# Mutating a minibinder against a nicotinamidase-related amidase

The target was a nicotinamidase-related amidase from *Pseudobutyrivibrio*, possibly a single domain of the protein.

Target sequence: MKILLVIDVQQRYLKNYKPDLVERVNNRIAEAIKKDIPVVYVRNTGRSGNDDNFDLAESLLIESDCVFKKRLPSAFSNADFEPFLNKMNVDTINVVGVDGRCCVSRTVMDALDRGYGVHLLMDAIEAHNDKFYYTELKTMEQNGAVAHMKLEKM

Starting minibinder: MSSSSSAERIRFLRNVLRRLVRLIRRQRRRNRENGGGNRRGREELERLFEAFEAFFRMYMQAIRQHREAQRRRQ

Backbone model:
Amino acid sequence: MKILLVIDVQQRYLKNYKPDLVERVNNRIAEAIKKDIPVVYVRNTGRSGNDDNFDLAESLLIESDCVFKKRLPSAFSNADFEPFLNKMNVDTINVVGVDGRCCVSRTVMDALDRGYGVHLLMDAIEAHNDKFYYTELKTMEQNGAVAHMKLEKM
Amino acid sequence: MSSSSSAERIRFLRNVLRRLVRLIRRQRRRNRENGGGNRRGREELERLFEAFEAFFRMYMQAIRQHREAQRRRQ
Repeated sequence: MKILLVIDVQQRYLKNYKPDLVERVNNRIAEAIKKDIPVVYVRNTGRSGNDDNFDLAESLLIESDCVFKKRLPSAFSNADFEPFLNKMNVDTINVVGVDGRCCVSRTVMDALDRGYGVHLLMDAIEAHNDKFYYTELKTMEQNGAVAHMKLEKM
Repeated sequence: MSSSSSAERIRFLRNVLRRLVRLIRRQRRRNRENGGGNRRGREELERLFEAFEAFFRMYMQAIRQHREAQRRRQ
């Protein structure tokens, strides 16, 4: 089974990225809906008891209640995430979101290490600093991630 | 005024899209239970996708307009 994993597309981070980031992510969410691919969200949370200002982006299309909170870069740092993937018999993770050098990279590497297929939807992944992003992308590809350029379908 | 109204429009369209996704999922489940060959079920699913695409375009336009209005005030 495939999923679309939306990483850290949160209102507080949008200023660090191109103005149309959420639109590009929403296009991939709409595609996932059309293809019957479940959409799963992960987001950073604040310190204990302070979750204010950590909301998903206001304009993000939220089509499910499947949202995992994390305090470390990788989505796999949430102890419920991998059991959820196993319960749904997930074998392939399509990835969008931010940051391509941090939370995206760490989550992707952890997924590959666990034997998941990983597909990077490059038109909907962004890094705050492009200079180091290509190094992280190369590492992800060398470890088995498949990068999909613009216009490529899931 | 315009900024508040566009935020309300975005929330409204988002809620409409959520409802349409639930209907699409329900119709897909029904179609699978009927072997996937039911003409009425396929036609209903097509109607739901047409509505979804129309509201999705409206939603994306509303987001772009809201973003542009905020940028002009900066």

Every structure and outcome here was predicted by computation, and none was measured in a laboratory.

## Variant 1

The binder's arginine 25, in helix 1, was mutated to glutamine, and phenylalanine 56, in helix 2, to arginine. Arg25 had made a salt bridge and a backbone hydrogen bond with target Glu63, while Phe56 had packed against target Asn26, Asn27, Ala30 and Leu61.

The predicted interaction suffered greatly, and the starting design was kept. Gln25 only hydrogen-bonded to Glu63. Arg56 hydrogen-bonded to Asn27 and touched Ala30, but lost Asn26 and Leu61. Either mutation could have been responsible.

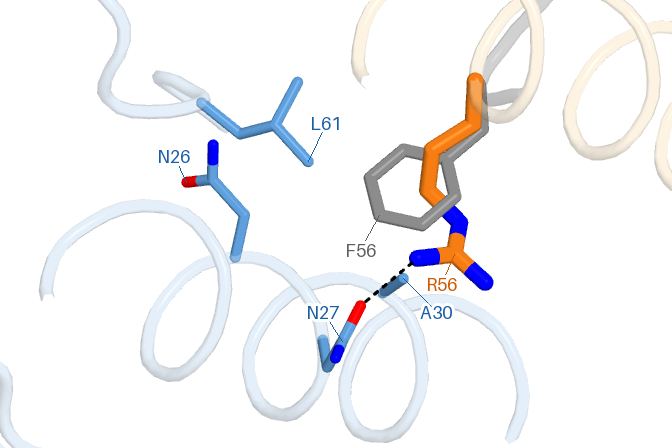
Phenylalanine 56 (gray) to arginine (orange), with target Asn26, Asn27, Ala30 and Leu61 (blue). Only one of the repeated predictions is pictured each time, with dashes for its possible hydrogen bonds; the text counts only contacts that most of the models share.

## Variant 2

Binder arginine 25, the partner of target Glu63, became lysine, and isoleucine 63 in helix 2 became arginine. The isoleucine had rested against target Glu23 and Ser59.

The modelled complex formed far less readily, and both mutations were dropped. Lys25 preserved the bonds to Glu63, whereas binder Arg63 touched only Ser59. This cast suspicion on losing the isoleucine, without proving it the cause.

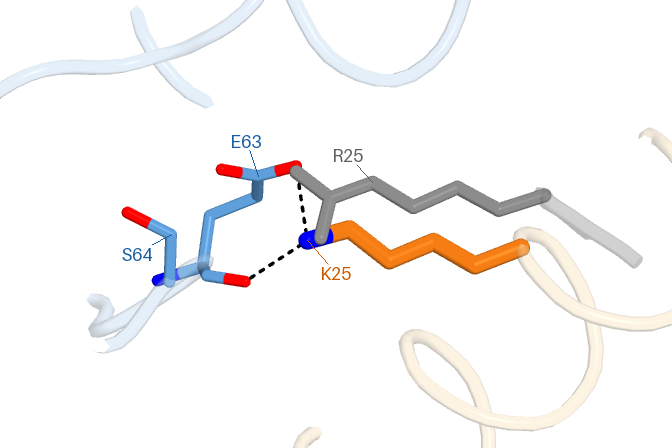
Arginine 25 to lysine, with target Glu63 and Ser64.

## Variant 3

In binder helix 1, alanine 7 was changed to asparagine and arginine 18 to glutamate. Ala7 had no lasting target contact, and Arg18 had hydrogen-bonded to the backbone of target Ile62.

Predicted affinity was maintained, so the starting design stayed. Asn7 remained free and Glu18 only grazed Ile62, suggesting that the hydrogen bond was dispensable.

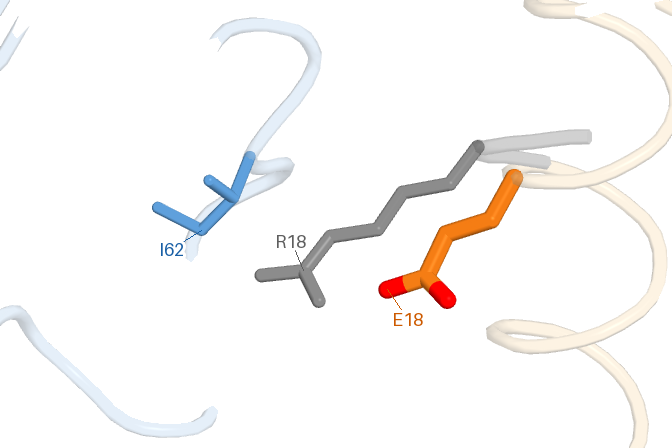
Arginine 18 to glutamate, with target Ile62.

## Variant 4

This variant combined isoleucine 24 to methionine in helix 1 with glutamate 53 to asparagine in helix 2. Ile24 had brushed target Ile33, and Glu53 had packed and formed a salt bridge with target Lys34.

The change was probably neutral in the prediction and was not adopted. Met24 was similarly peripheral, while Asn53 hydrogen-bonded to Lys34 and binder Phe52 gained contact with that lysine. An uncharged partner apparently sufficed there.

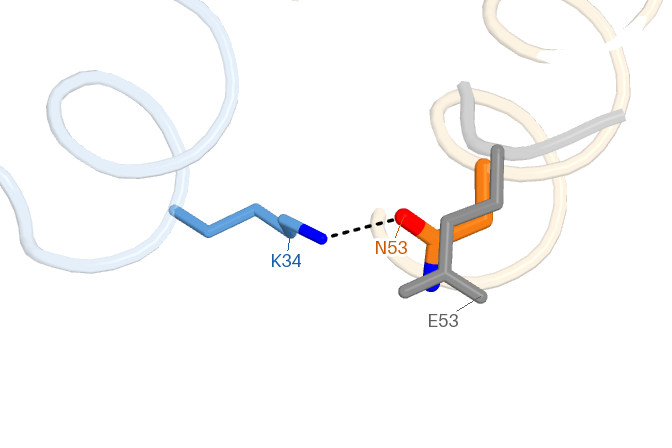
Glutamate 53 to asparagine, with target Lys34.

## Variant 5

Leucine 17 in binder helix 1, which had packed against target Leu61, was mutated to alanine.

The computed interaction suffered, and leucine was retained. Ala17 scarcely reached Leu61, so its methyl group probably left this hydrophobic loop residue poorly covered.

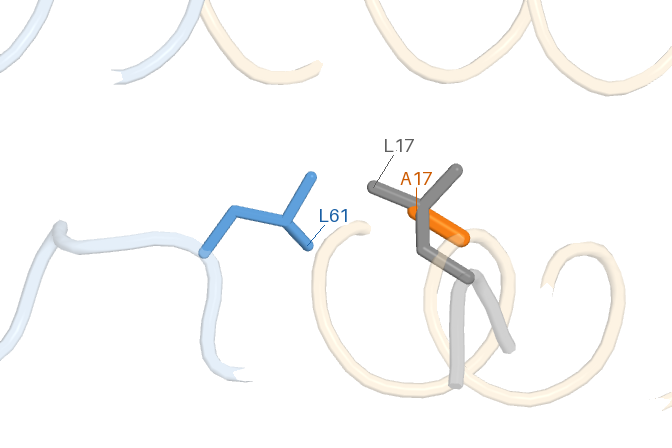
Leucine 17 to alanine, with target Leu61.

## Variant 6

Arginine 67, late in binder helix 2, became leucine. It had lain against target Pro19 and Asp20 and formed a salt bridge with Glu23.

The complex was predicted to form about as readily, and the mutation was set aside. Leu67 only skimmed Pro19, but binder Arg64 gained a salt bridge to Glu23, perhaps compensating.

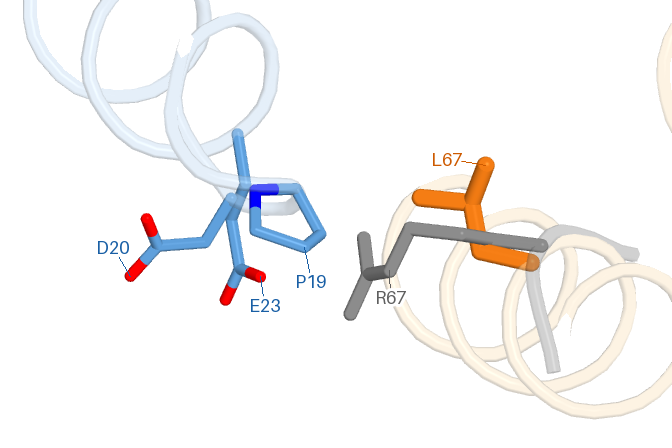
Arginine 67 to leucine, with target Pro19, Asp20 and Glu23.

## Variant 7

Binder phenylalanine 56 to arginine was next tried alone, replacing the ring that had covered target Asn26, Asn27, Ala30 and Leu61.

Predicted affinity worsened sharply, and Phe56 stayed. Arg56 again contacted only Asn27 and Ala30, and binder Glu53 and Arg67 lost their salt bridges. A flexible, charged chain was probably a poor substitute for a broad nonpolar ring. This mutation was enough to account for a loss like that of variant 1.

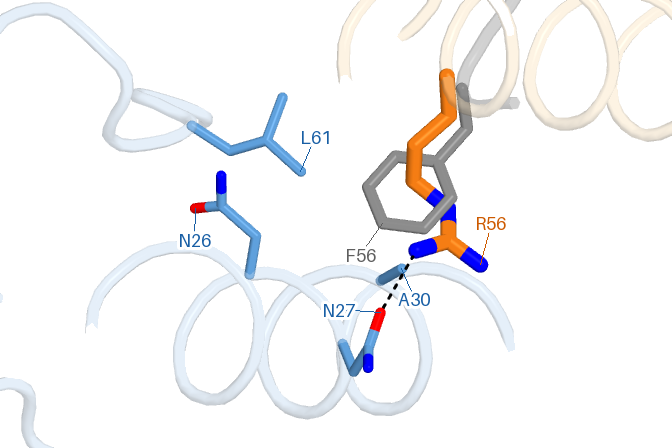
Phenylalanine 56 to arginine, with target Asn26, Asn27, Ala30 and Leu61.

## Variant 8

Binder glutamate 53 became asparagine and phenylalanine 56 became glutamine. The former had paired with target Lys34, and the latter had spanned the patch around target Ala30.

This was probably a much worse binder, as modelled, and it was discarded. Asn53 hydrogen-bonded to Lys34 and Gln56 to Asn27, but the ring's packing vanished. Because Asn53 had been tolerated in variant 4, position 56 was the likelier cause.

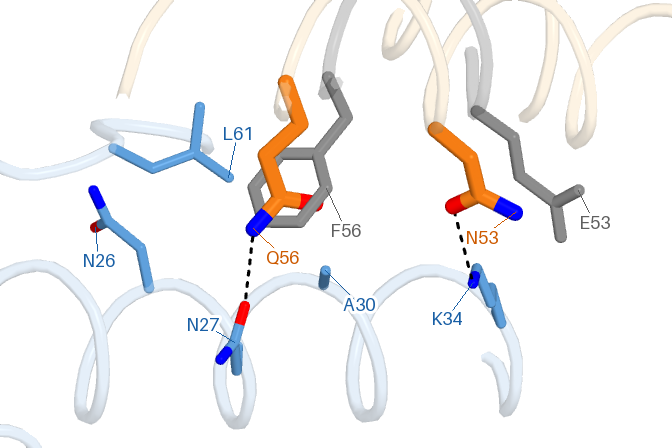
Phenylalanine 56 to glutamine and glutamate 53 to asparagine, with target Asn26, Asn27, Ala30, Lys34 and Leu61.

## Variant 9

Binder arginine 67, which had contacted target Pro19, Asp20 and Glu23, was mutated to lysine.

The predicted interaction suffered, so arginine remained. Lys67 made only a hydrogen bond to the Pro19 backbone, and binder Arg64 again bridged to Glu23. The contacts did not explain why lysine fared worse than leucine.

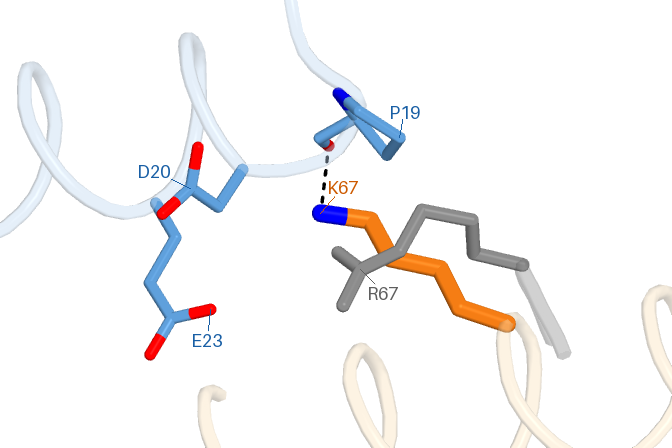
Arginine 67 to lysine, with target Pro19, Asp20 and Glu23.

## Variant 10

Arginine 11 in binder helix 1, which had no persistent target contact, became tyrosine.

The modelled complex formed about as readily, and the mutation was not kept. Tyr11 also found no partner, as expected for a position outside the interface.

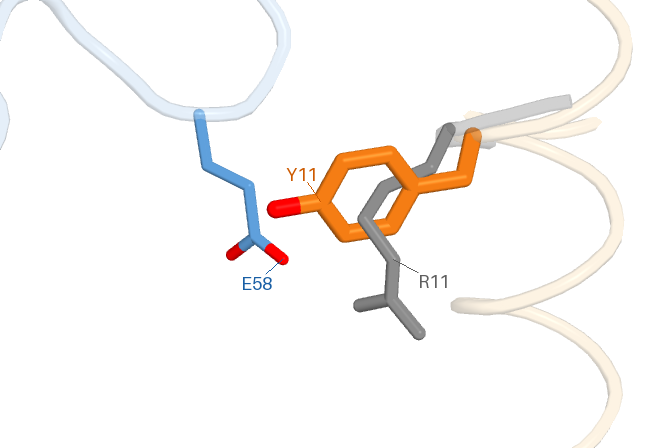
Arginine 11 to tyrosine, with target Glu58.

## Variant 11

Binder arginine 25 was changed to valine, replacing the side chain that had bonded to both the carboxylate and backbone of target Glu63.

Computed affinity worsened, and the starting design stood. Val25 hardly met Glu63. Its short reach may have mattered, as may the weak helix preference of beta-branched residues.

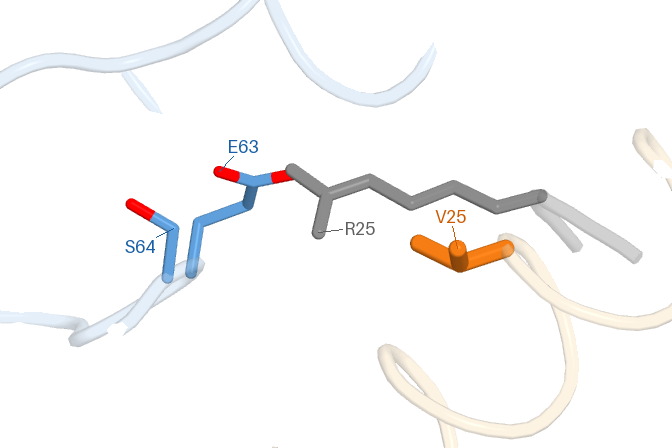
Arginine 25 to valine, with target Glu63 and Ser64.

## Variant 12

Phenylalanine 52 in binder helix 2 became leucine. Its ring had packed against target Ala30 and Ile33.

The prediction indicated a much worse binder, and Phe52 was retained. Leu52 only brushed Ile33 and Lys34, and binder Phe56 lost target Leu61. Hydrophobicity alone seemed insufficient, and the ring's size and shape probably supported the neighbouring packing.

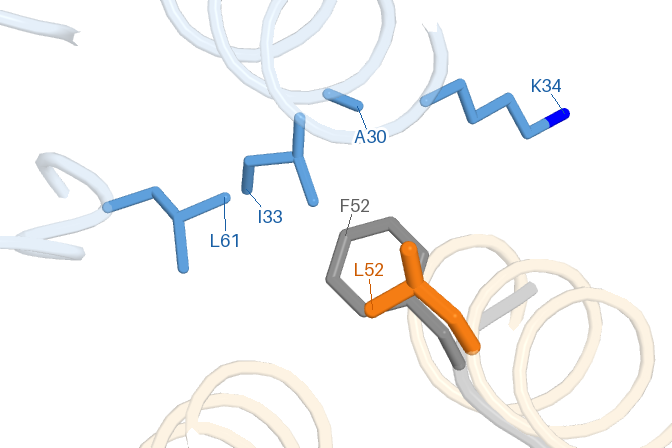
Phenylalanine 52 to leucine, with target Ala30, Ile33, Lys34 and Leu61.

## Variant 13

In binder helix 1, arginine 25 became methionine and arginine 32 became alanine. They had formed salt bridges with target Glu63 and Asp36, respectively.

The predicted interaction was essentially unaffected, and neither mutation was carried forward. Met25 grazed Glu63, and Ala32 had no lasting contact. Neither bridge therefore seemed essential. Methionine may have suited position 25 better than valine by being longer and helix-friendly, although the second mutation clouded the comparison.

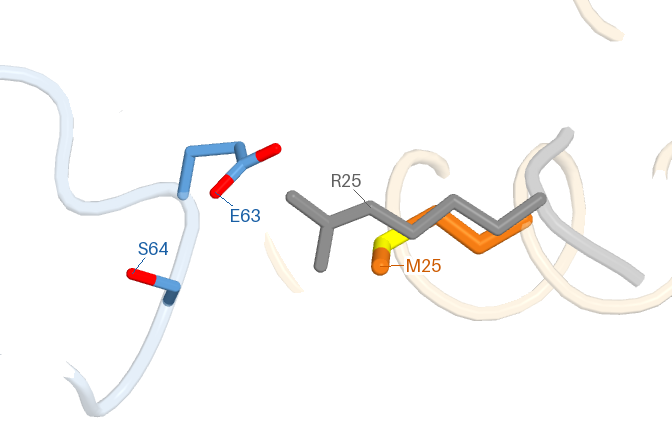
Arginine 25 to methionine, with target Glu63 and Ser64.

## Variant 14

The binder's serine 3 was mutated to valine and methionine 60 to glutamine. Ser3, near the N terminus, had no stable target contact, while Met60 in helix 2 had packed against target Glu23 and Asn26.

The complex was predicted to form more readily, and this variant became the best design so far. Val3 stayed clear of the target. Gln60 kept the packing and added hydrogen bonds to Asn26, Asn27 and the Glu23 backbone. An amide, which both donates and accepts hydrogen bonds, plausibly suited this polar patch, though neither mutation was tested alone.

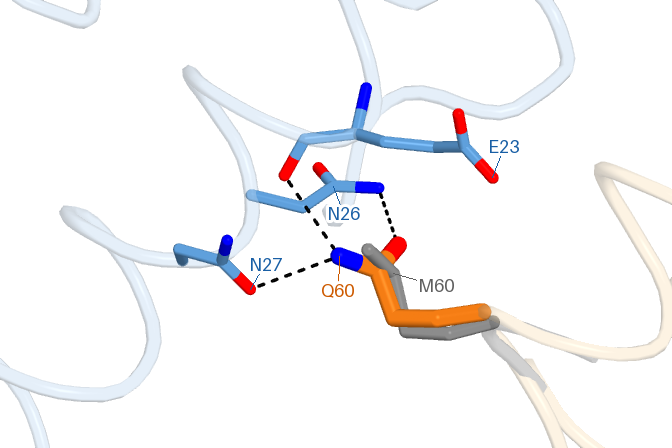
Methionine 60 to glutamine, with target Glu23, Asn26 and Asn27.

## Variant 15

On this new background, valine 21 in binder helix 1 became alanine. It had touched target Ile33 and Glu63.

Predicted affinity was maintained, and variant 14 remained the best design so far. Ala21 kept only Ile33, but binder Ile24 also packed there and Arg18 settled against target Ile62, possibly offsetting the loss.

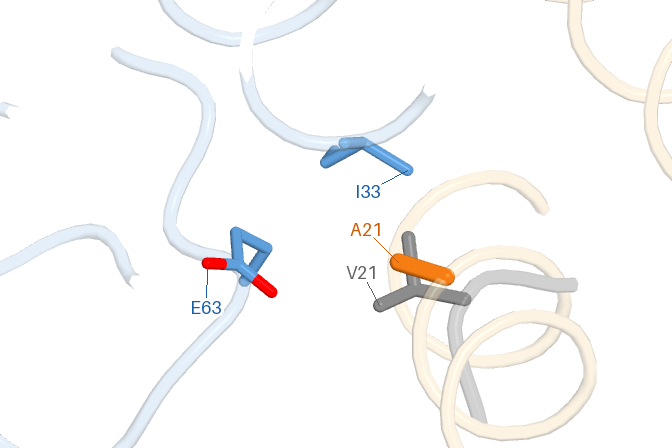
Valine 21 to alanine, with target Ile33 and Glu63.

## Variant 16

Arginine 28 in binder helix 1 became histidine. It had hydrogen-bonded to the backbones of target Ile33 and Lys34, and had packed and formed a salt bridge with Asp36.

This was probably a better binder, by prediction, and it became the best design so far. His28 kept the Lys34 hydrogen bond and Asp36 packing but lost the salt bridge and the bond to Ile33. Binder Ile24 and Arg25 now packed on Ile33, and Arg25 also on Asp36. The compact ring may have let its neighbours fit more closely.

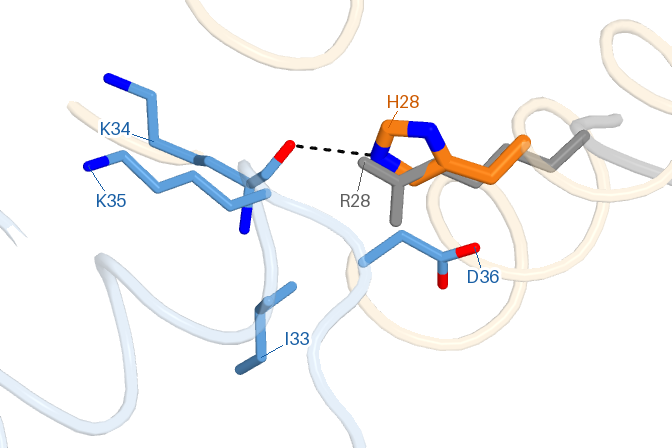
Arginine 28 to histidine, with target Ile33, Lys34, Lys35 and Asp36.

## Variant 17

Binder alanine 7, still without a lasting target contact, was mutated to arginine.

The computed interaction was essentially unaffected, so variant 16 stayed. Arg7 formed a salt bridge with target Glu58, but such peripheral pairs compete with water and probably contribute little.

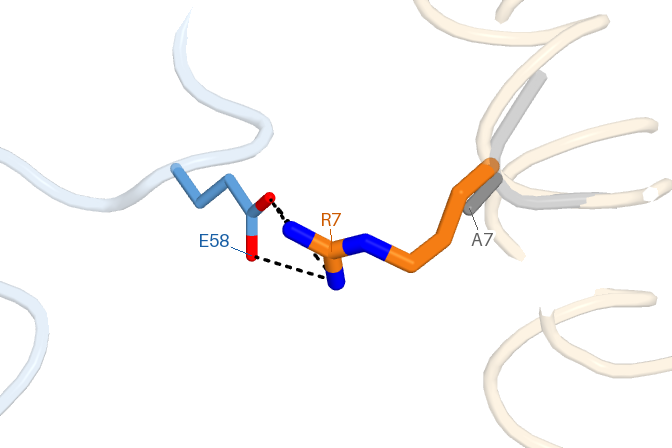
Alanine 7 to arginine, with target Glu58.

## Variant 18

Binder alanine 7 to arginine was combined with tyrosine 59 to phenylalanine in helix 2. Ala7 had been free, whereas Tyr59 had hydrogen-bonded to the backbone of target Ser59.

The modelled complex formed far less readily, and both mutations were rejected. The binder could not be placed reliably, so new contacts were unknown. Since Arg7 alone had been neutral, removal of the tyrosine hydroxyl, a likely anchor to the target loop, was the probable cause.

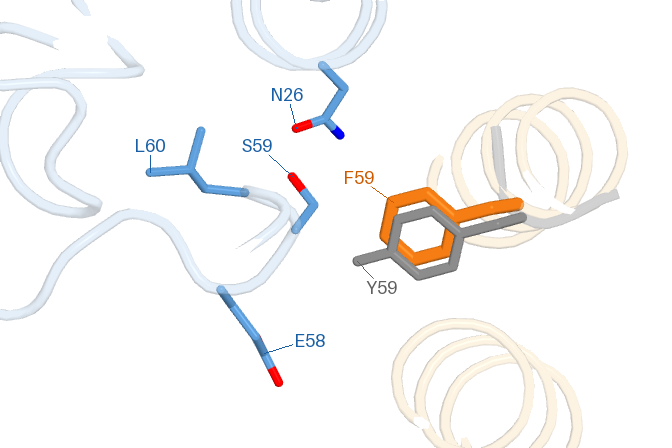
Tyrosine 59 to phenylalanine, laid onto the earlier design's pose, with target Asn26, Glu58, Ser59 and Leu60.

## The final design

Variant 16 was the best overall, carrying serine 3 to valine, methionine 60 to glutamine and arginine 28 to histidine. Its interface was modelled confidently, and it was predicted to bind far better than the starting design.

Final sequence: MSVSSSAERIRFLRNVLRRLVRLIRRQHRRNRENGGGNRRGREELERLFEAFEAFFRMYQQAIRQHREAQRRRQ

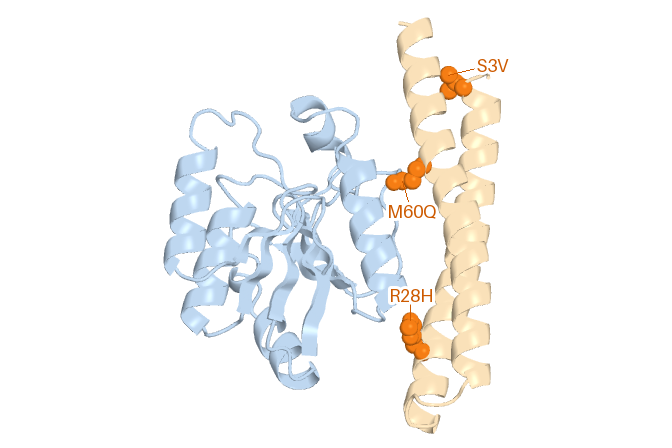
The final complex, with the target pale blue, the binder pale orange and the mutated side chains as orange spheres.

## What the predictions favored

The predictions favored aromatic rings at binder positions 52 and 56, covering the target helix around Ala30, and a leucine at 17 against target Leu61. Binder Tyr59 appeared to need its hydroxyl for the target's Ser59 backbone. Histidine was preferred to arginine at binder position 28, beside target Lys34 and Asp36. Less certainly, glutamine suited position 60, facing target Asn26 and Asn27, and isoleucine was worth keeping at 63.

The binder mutations to avoid were polar residues at 56, leucine at 52, alanine at 17, phenylalanine at 59, valine at 25 and lysine at 67. Salt bridges could often be lost or added with little predicted effect, so close packing and well-placed hydrogen bonds seemed to matter more than charge pairing.